Client: The target is nucleotide exchange factor GrpE from a Chloroflexota bacterium: MPDQQNDLRATEESIQRDADTLKRLEEEKTDLDPRDARVDRISEQVEEVAKGLRDKAVAERELSHEI

The starting antibody Fv, with heavy (HC) and light (LC) chains each numbered sequentially, is: VH: QVQLPESGPRLVKPSETLSLTCSVSGESINYVHSAWTWIRQHPGKGLEWIGNILYNGRTNYSPSLKTRLTISIDTSKNQFYLRLNSATAADTAVYYCARRYILRLPGIPLYTDIDVWGQGTTVTVSS VL: DIVMTQSPLSLPVTPGEPASISCRSSQSLLNFLGITFLDWYLQKPGQSPQLLIYLVSARFSGVPDRFSGSGSGTYFTLKISRVEAEDVGVYYCMQSLESTPTFGQGTKVEIK

Predicted structure:
């Protein structure tokens, strides 16, 4: 039980960190000229973070039902 | 297992208040990942979300019902309630209480799926 | 409000055959976290609805693997690879992107 609660909390914190990263990346992209080469790189980073974040959301939901 | 039996009067007269109770068992109503939810289904029709309430008393109401609607929570009894004022025949439906999952983020709840449903109770609004 | 439109509204099926139900939203269901908020529910005759699929494609606990969900943006599909008699009922999609969720009209699946 305590290990599952710690895992849930760690997952919630990881989701928060990813959400903060996405916000920072989108703000950086918004400040750039749309044709800047960095826009494509940032968009790839956003896609990677978002993909991982969906998996974490599934994990959080599964952990929350075990507690 | 979490169970959500609904209870309350099955016959309501027009202009009176429709009142239902959901008794939550198998889980504390204070759970931060749960939004305690009311949904109804008119005869032969689809599902209509009514509203939900969180452990801290925060509510969200269907725009079409919000002027007549109150959802409340009593943590000491592990229950939440539906009150719909000024009932009409159009409020005749099966009423479900349900648990809606909240993806936990600091400061902002993200509502998701509805994974536990009560058995439903039929309320008829008629003279 | 986000409008959810299902197709078909009625789906007669033969046991053992595949079935497919589509759901279209009036706007993208992708949130700022890159997560898409679309669920599928089944209401068997005389029963309460039950969750089948959440977050587009995640099967809820106890749901058979013959059920699968897919889609993105505004268009989503629920597939049953081999329909069984116990799969009859009304299927609903629901968006949960907003705090006010909305359901599709339902698709009635029945044995022909």

Consultant: All structures and changes in binding here are computed predictions, not measurements.

Client: HC Tyr31 rests on target Ser64 and hydrogen-bonds to its backbone, while HC Asp113 forms a salt bridge with target Arg61. Would HC Tyr31→Asn with HC Asp113→Ser disrupt binding?

Consultant: Yes, predicted binding is weaker, so the starting design remains our reference. No reliable pose emerges, but losing an aromatic surface and a charge that complements Arg61 could both hurt.

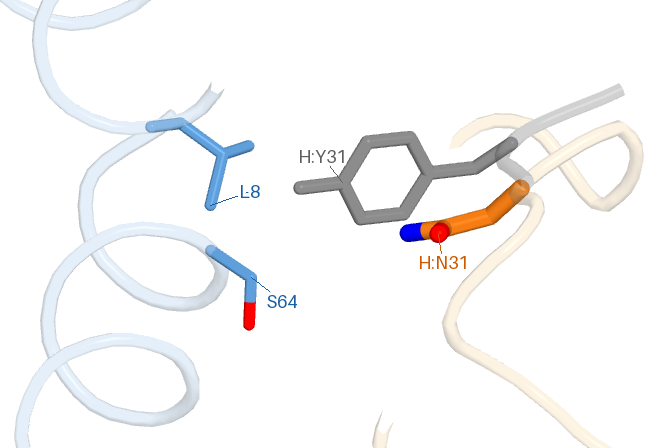
HC Tyr31→Asn near target Leu8 and Ser64, with the old side chain gray, the new one orange and target residues blue. Dashes in these pictures mark polar contacts in a single prediction; the discussion ignores those that don't recur across predictions.

Client: LC Leu33 touches target Ala19 and Leu53. Is the binder worse than the reference after LC Leu33→Ser plus HC Asp113→Arg, at that same salt bridge?

Consultant: Yes, it is predicted to bind worse. Its placement is uncertain, but arginine would likely repel target Arg61, and serine offers little to a hydrophobic patch.

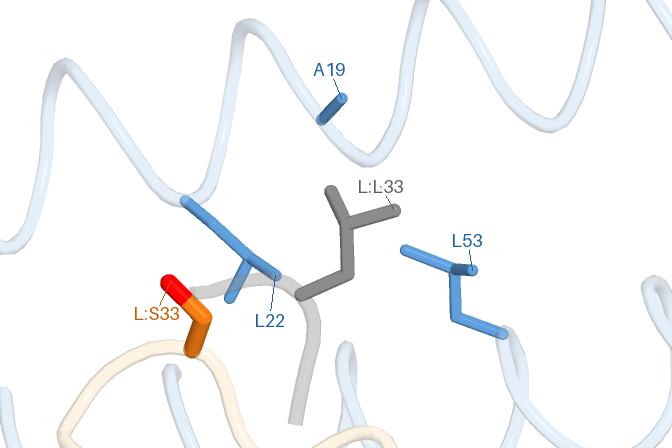
LC Leu33→Ser, overlaid on the reference pose, near target Ala19, Leu22 and Leu53.

Client: HC Asp115 pairs with target Arg61 and hydrogen-bonds to target His65. LC Tyr54, in the framework, lies against Arg61 and hydrogen-bonds to target Glu62. So if I introduce HC Asp115→Tyr and LC Tyr54→Gln, does binding go down?

Consultant: Yes, computed binding drops. The new contacts are unclear, though target Arg61 presumably misses its acidic partner, its aromatic neighbor or both.

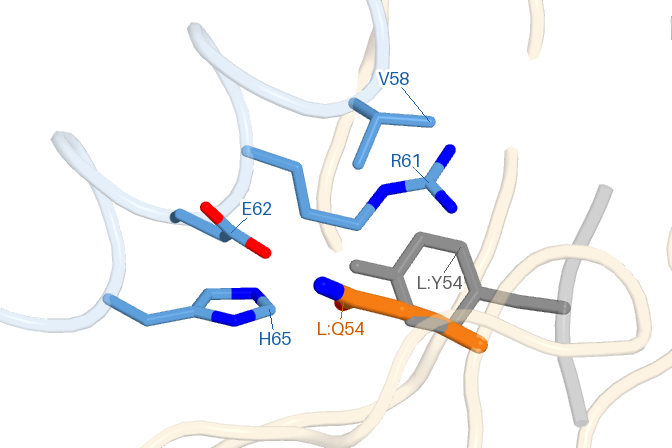
LC Tyr54→Gln beside target Val58, Arg61, Glu62 and His65.

Client: HC Pro106 touches target Gln16, and LC Phe60 touches target Arg61. How do HC Pro106→Val and LC Phe60→Trp affect affinity?

Consultant: They have no discernible effect on predicted affinity, and neither is kept. Valine meets target Ala19 and bonds through its backbone to Gln16. Tryptophan spans target Arg61 and His65, and LC Ala58 reaches target Val58. Contacts lost by HC Tyr31 and HC His33 around target Ser64 may offset those gains.

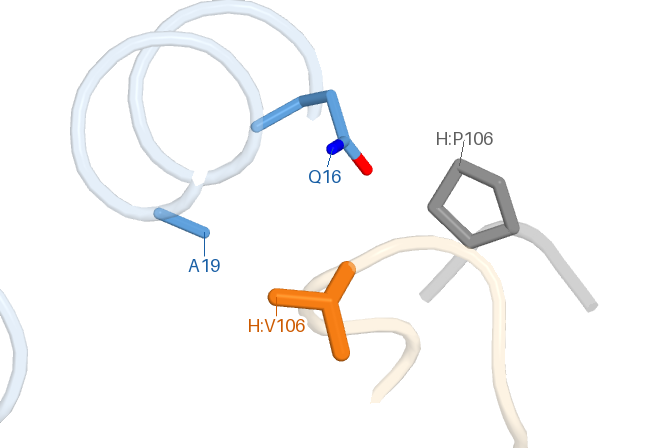
HC Pro106→Val near target Gln16 and Ala19, with the old binder overlaid on the new pose.

Client: HC Pro109 has no stable target contact, and LC Gly34 just grazes target Ala50. Does a design with HC Pro109→Ile and LC Gly34→Ser bind more tightly than the reference?

Consultant: No, modelled binding is weaker, with no dependable structure to explain why. Proline and glycine both influence loop shape, so the cost may be indirect.

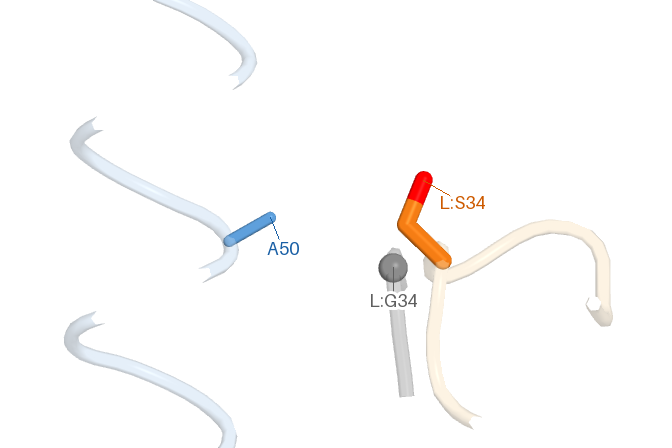
LC Gly34→Ser, overlaid on the reference pose, near target Ala50.

Client: HC Arg100 makes no lasting target contact, whereas HC Asp113 pairs with target Arg61. Briefly, how do HC Arg100→Ala and HC Asp113→Gln change binding?

Consultant: They erode predicted binding. The pose is unresolved, but neutral glutamine cannot preserve the salt bridge, and the binder's arginine may help support its own loop.

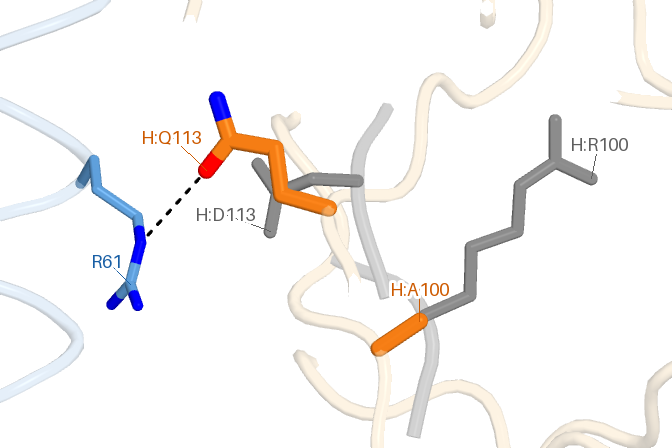
HC Asp113→Gln and HC Arg100→Ala with target Arg61.

Client: HC Arg104 lies against target Glu12 and bonds through its backbone to target Glu60. The backbone of LC Leu55 bonds to target Arg54. Would HC Arg104→Lys with LC Leu55→Asp disrupt binding?

Consultant: Yes, binding is expected to suffer. Backbone hydrogen bonds can survive a side-chain swap, and without a trustworthy pose the cause stays open.

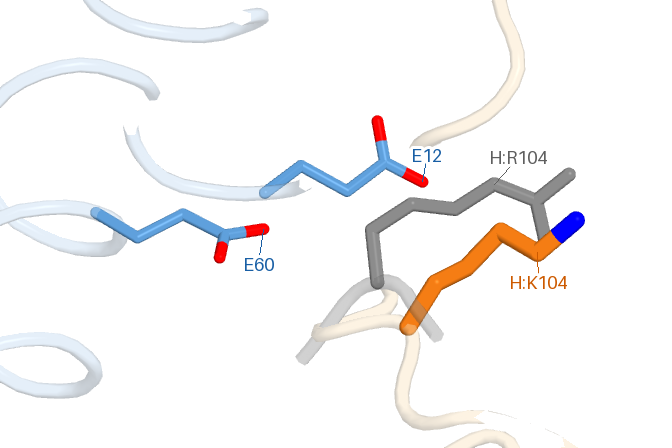
HC Arg104→Lys near target Glu12 and Glu60.

Client: HC His33 touches target Leu8, Glu60 and Ser64 and hydrogen-bonds to Glu12. HC Tyr101 bonds to target Glu60 and the Arg61 backbone, also leaning on Arg61. Is the binder worse after HC His33→Tyr and HC Tyr101→Asn?

Consultant: No, it is predicted to bind better and becomes the reference. HC Tyr33 keeps histidine's contacts, while HC Asn101 switches to hydrogen-bonding with target His65. His65 also gains a bond from HC Ser34 and packing from HC Tyr31 and HC Arg99, though it loses bonds to HC Arg99 and HC Asp115. This rearrangement may explain the gain, but neither substitution is isolated.

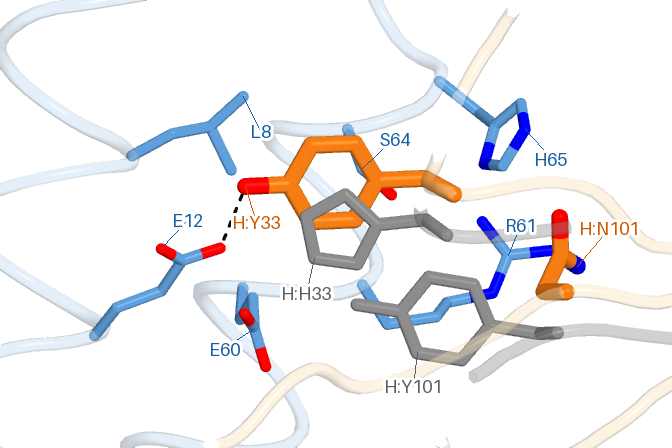
HC His33→Tyr and HC Tyr101→Asn among target Leu8, Glu12, Glu60, Arg61, Ser64 and His65.

Client: LC Leu33 sits on target Ala19 and Leu53, with LC Gly34 skimming Ala50. So if I introduce LC Leu33→Phe and LC Gly34→Lys, does binding go down?

Consultant: Yes, it drops sharply in the prediction, and no clear pose results. Phenylalanine may crowd a spot that fits leucine, and lysine may bring charge too close to nonpolar residues.

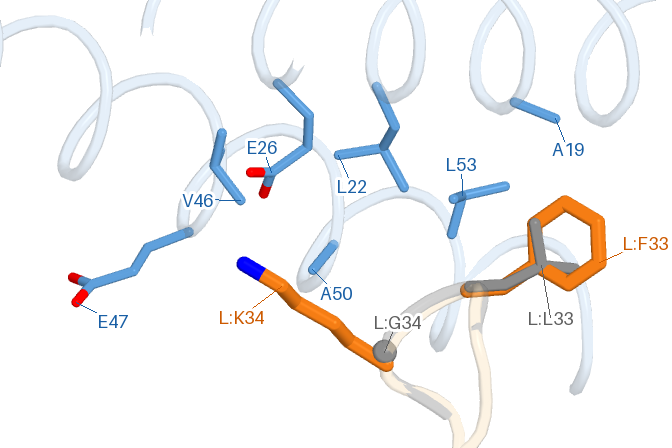
LC Leu33→Phe and LC Gly34→Lys, overlaid on the reference pose, near target Ala19, Leu22, Glu26, Ala50 and Leu53.

Client: HC Ser34 now hydrogen-bonds to target His65, and LC Ser57 to target Arg54. Evaluate the effect of HC Ser34→Asp and LC Ser57→Leu on affinity.

Consultant: Predicted affinity decreases greatly. The geometry is uncertain, but leucine's side chain cannot hydrogen-bond, and aspartate may be poorly accommodated where a small neutral group fits.

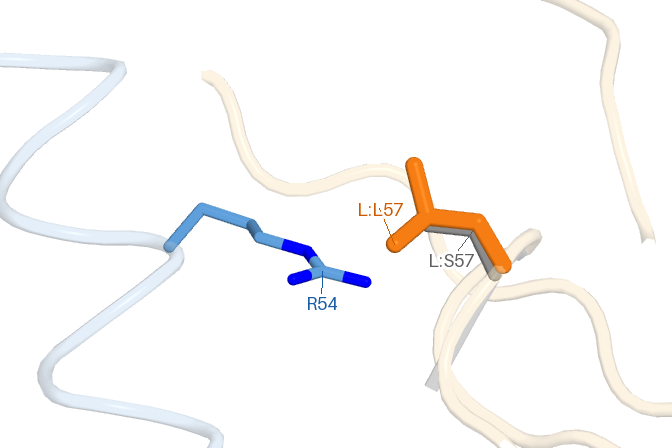
LC Ser57→Leu, overlaid on the reference pose, beside target Arg54.

Client: HC Leu103 nestles against target Ala57, Glu60 and Arg61, and HC Asp113 still pairs with Arg61. Does the design with HC Leu103→Met and HC Asp113→Tyr bind more tightly?

Consultant: No, computed binding is far weaker, with no settled pose. Methionine is a fairly conservative swap, so I suspect the lost salt bridge, although either substitution could contribute.

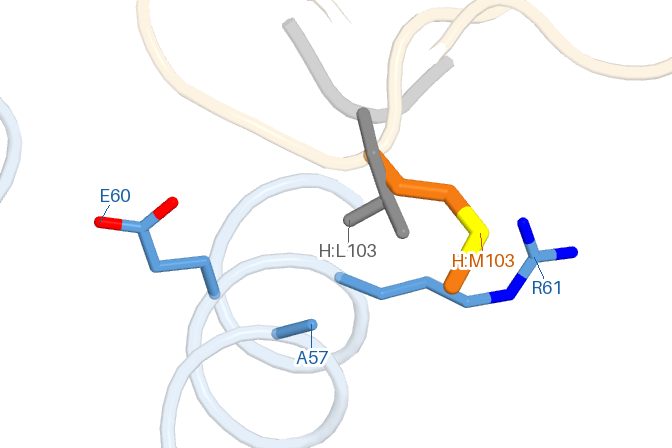
HC Leu103→Met near target Ala57, Glu60 and Arg61.

Client: HC Tyr33 touches target Leu8, Glu60 and Ser64 and bonds to Glu12, while LC Gly34 hardly reaches target Ala50. How do HC Tyr33→His and LC Gly34→Tyr change binding?

Consultant: They boost predicted binding, and this design becomes the reference. The restored histidine keeps those contacts except Glu60. LC Tyr34 covers target Leu22, Val46 and Ala50 and hydrogen-bonds to Glu26. Elsewhere, HC Arg99 replaces HC Ser34 in bonding to target His65, and LC Ile35 slips off target Leu53. The new tyrosine plausibly helps because its ring suits a hydrophobic patch and its hydroxyl suits the acidic edge.

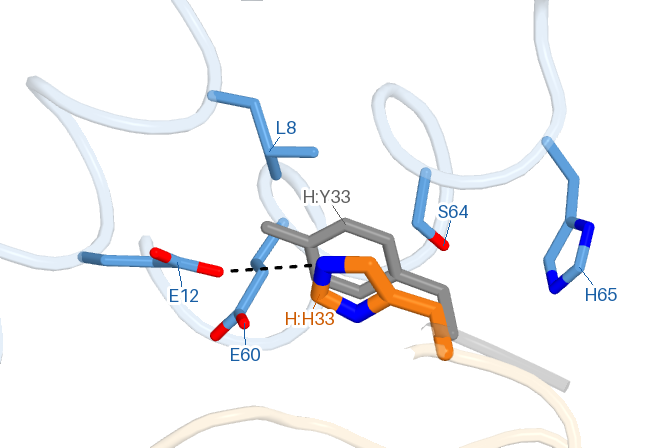
HC Tyr33→His among target Leu8, Glu12, Glu60, Ser64 and His65.

Client: HC Asp115 forms a salt bridge with target Arg61, while LC Tyr54 flanks Arg61 and bonds to target Glu62. Would HC Asp115→Gln with LC Tyr54→Ile disrupt binding?

Consultant: Yes, modelled binding weakens. Glutamine offers Arg61 only a hydrogen bond, and isoleucine touches Arg61 but cannot bond to Glu62. LC Leu55 also leaves target Ala57 and Val58. Mere contact seems a poor replacement for matched charge and polarity.

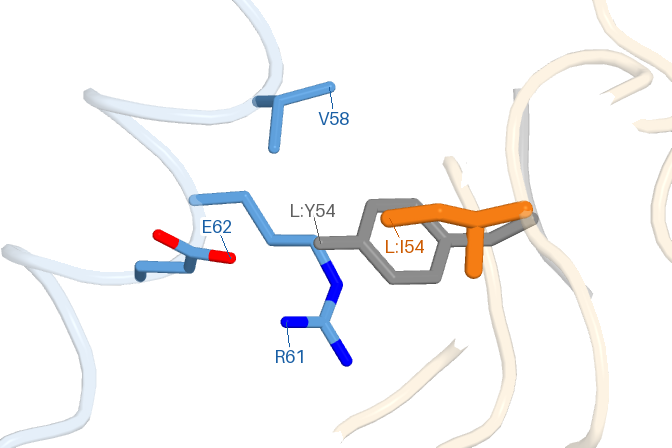
LC Tyr54→Ile beside target Val58, Arg61 and Glu62.

Client: HC Asn101 touches and bonds to target His65, and LC Ile35 only brushes target Leu53, Arg54 and Ala57. Is the binder worse after HC Asn101→Ser and LC Ile35→Leu?

Consultant: No, it is expected to bind better, and both substitutions enter the reference. Serine hydrogen-bonds to target Arg61 as well as His65. Leucine settles onto Leu53, Arg54 and Ala57, although LC Leu55 loses its packing on target Ala57 and Val58. A compact hydroxyl may suit the polar site, and leucine's more distant branch point may fit the helix better.

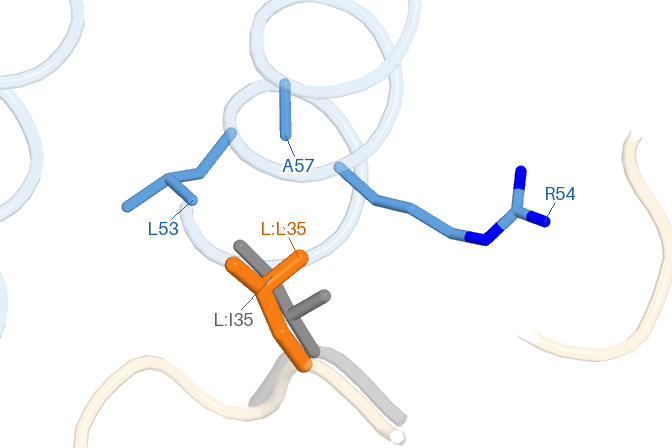
LC Ile35→Leu near target Leu53, Arg54 and Ala57.

Client: The HC Arg104 backbone bonds to target Glu60, and HC Asp113 pairs with target Arg61. So if I introduce HC Arg104→Tyr and HC Asp113→Asn, does binding go down?

Consultant: Yes, predicted binding drops steeply, and the pose changes. Tyrosine finds no stable contact, and asparagine only grazes target Arg54. The original residues probably help hold this loop in register.

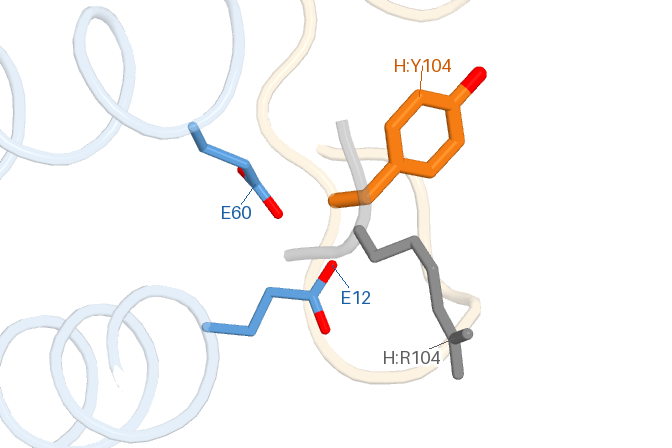
HC Arg104→Tyr with target Glu12 and Glu60.

Client: HC Ser101 bonds to target Arg61 and His65, while LC Glu98 has no persistent target contact. What do HC Ser101→Tyr and LC Glu98→Lys do to affinity?

Consultant: Computed affinity decreases. Tyrosine regains its original contacts with target Glu60 and Arg61 but makes no bond to His65. HC His33 loses its backbone bond to His65, and HC Leu103 leaves Arg61, suggesting that the ring displaces its neighbors. Lysine stays off the target, though its charge could still matter.

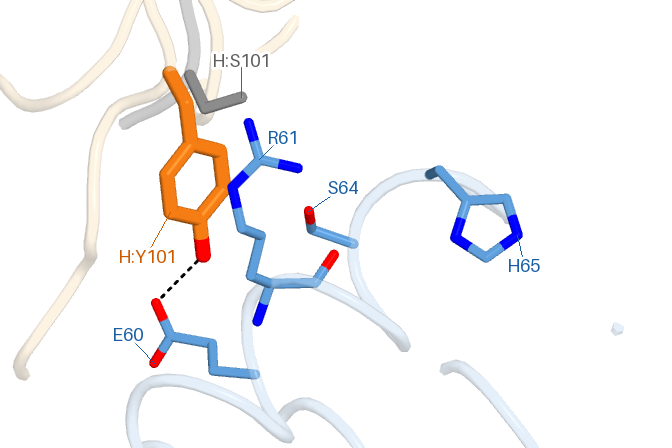
HC Ser101→Tyr among target Glu60, Arg61, Ser64 and His65.

Client: Take HC Ser101→Tyr with LC Tyr54→His instead, replacing the ring that touches target Arg61 and bonds to Glu62. Does that bind more tightly than the reference?

Consultant: No, predicted binding is much weaker. HC Tyr101 makes the same trade as before, and histidine touches Arg61 without bonding to Glu62. Losses on both chains probably add up, despite new packing between LC Tyr34 and target Glu26.

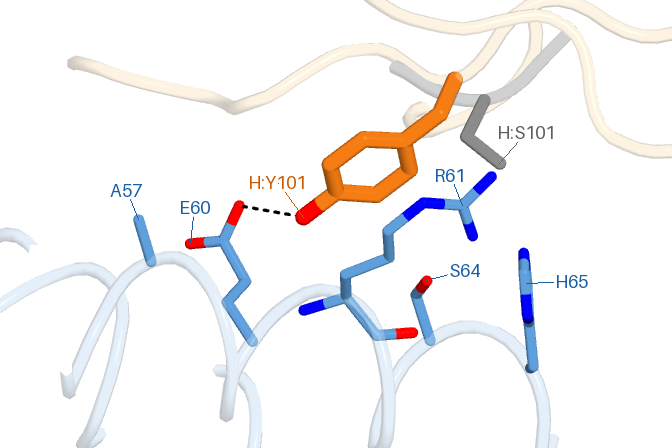
HC Ser101→Tyr near target Ala57, Glu60, Arg61, Ser64 and His65.

Client: LC Tyr54 engages target Arg61 and Glu62, while LC Ala58 scarcely meets target Arg54 and Val58. Explain briefly how LC Tyr54→Met and LC Ala58→Ile change binding.

Consultant: They erode modelled binding, so the reference stands. Isoleucine fits against Arg54 and Val58, and methionine and HC Ser101 lie against Arg61. However, the Glu62 bond disappears and LC Phe60 leaves Arg61, which apparently outweighs the added packing.

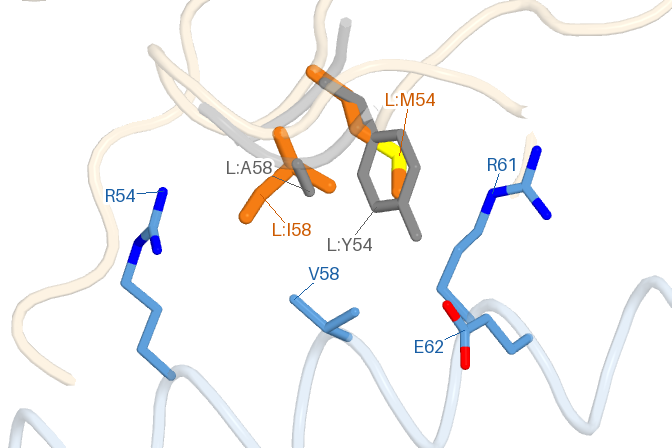
LC Tyr54→Met and LC Ala58→Ile beside target Arg54, Val58, Arg61 and Glu62.

Client: Which design is best overall?

Consultant: The one that differs from the start by HC Tyr101→Ser, LC Gly34→Tyr and LC Ile35→Leu. It is predicted to bind far better, with moderate confidence in its interface. Its sequence is: VH: QVQLPESGPRLVKPSETLSLTCSVSGESINYVHSAWTWIRQHPGKGLEWIGNILYNGRTNYSPSLKTRLTISIDTSKNQFYLRLNSATAADTAVYYCARRSILRLPGIPLYTDIDVWGQGTTVTVSS VL: DIVMTQSPLSLPVTPGEPASISCRSSQSLLNFLYLTFLDWYLQKPGQSPQLLIYLVSARFSGVPDRFSGSGSGTYFTLKISRVEAEDVGVYYCMQSLESTPTFGQGTKVEIK

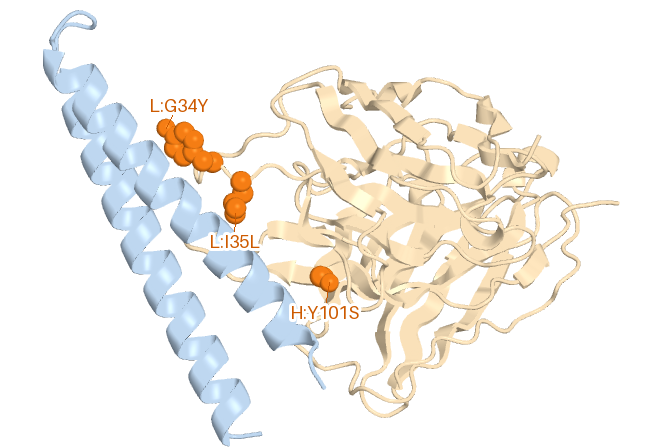
The final complex, with the target pale blue, the binder pale orange and side chains that differ from the start as orange spheres.

Client: What does this target want from a binder?

Consultant: The substitutions come in pairs, so individual preferences are inferences. The predictions favor surrounding target Arg61 with acids at HC 113 and 115, leucine at HC 103 and aromatic rings at LC 54 and 60. Tyrosine suits LC 54 because it also bonds to target Glu62. At HC 101, they favor a small polar residue that reaches target His65, while HC 33 accepts histidine or tyrosine, both bonding to target Glu12.

Along the target's hydrophobic face, they favor leucines at LC 33 and 35 around target Leu53, and tyrosine at LC 34 reaching target Leu22, Val46 and Glu26.

They disfavor designs that remove either aspartate, replace LC Tyr54, LC Leu33 or HC Arg104, return a bulky ring to HC 101, or give up the LC Ser57 bond to target Arg54. Extra packing looks most useful when the salt bridges to target Arg61 and the hydrogen bond to target Glu62 stay intact.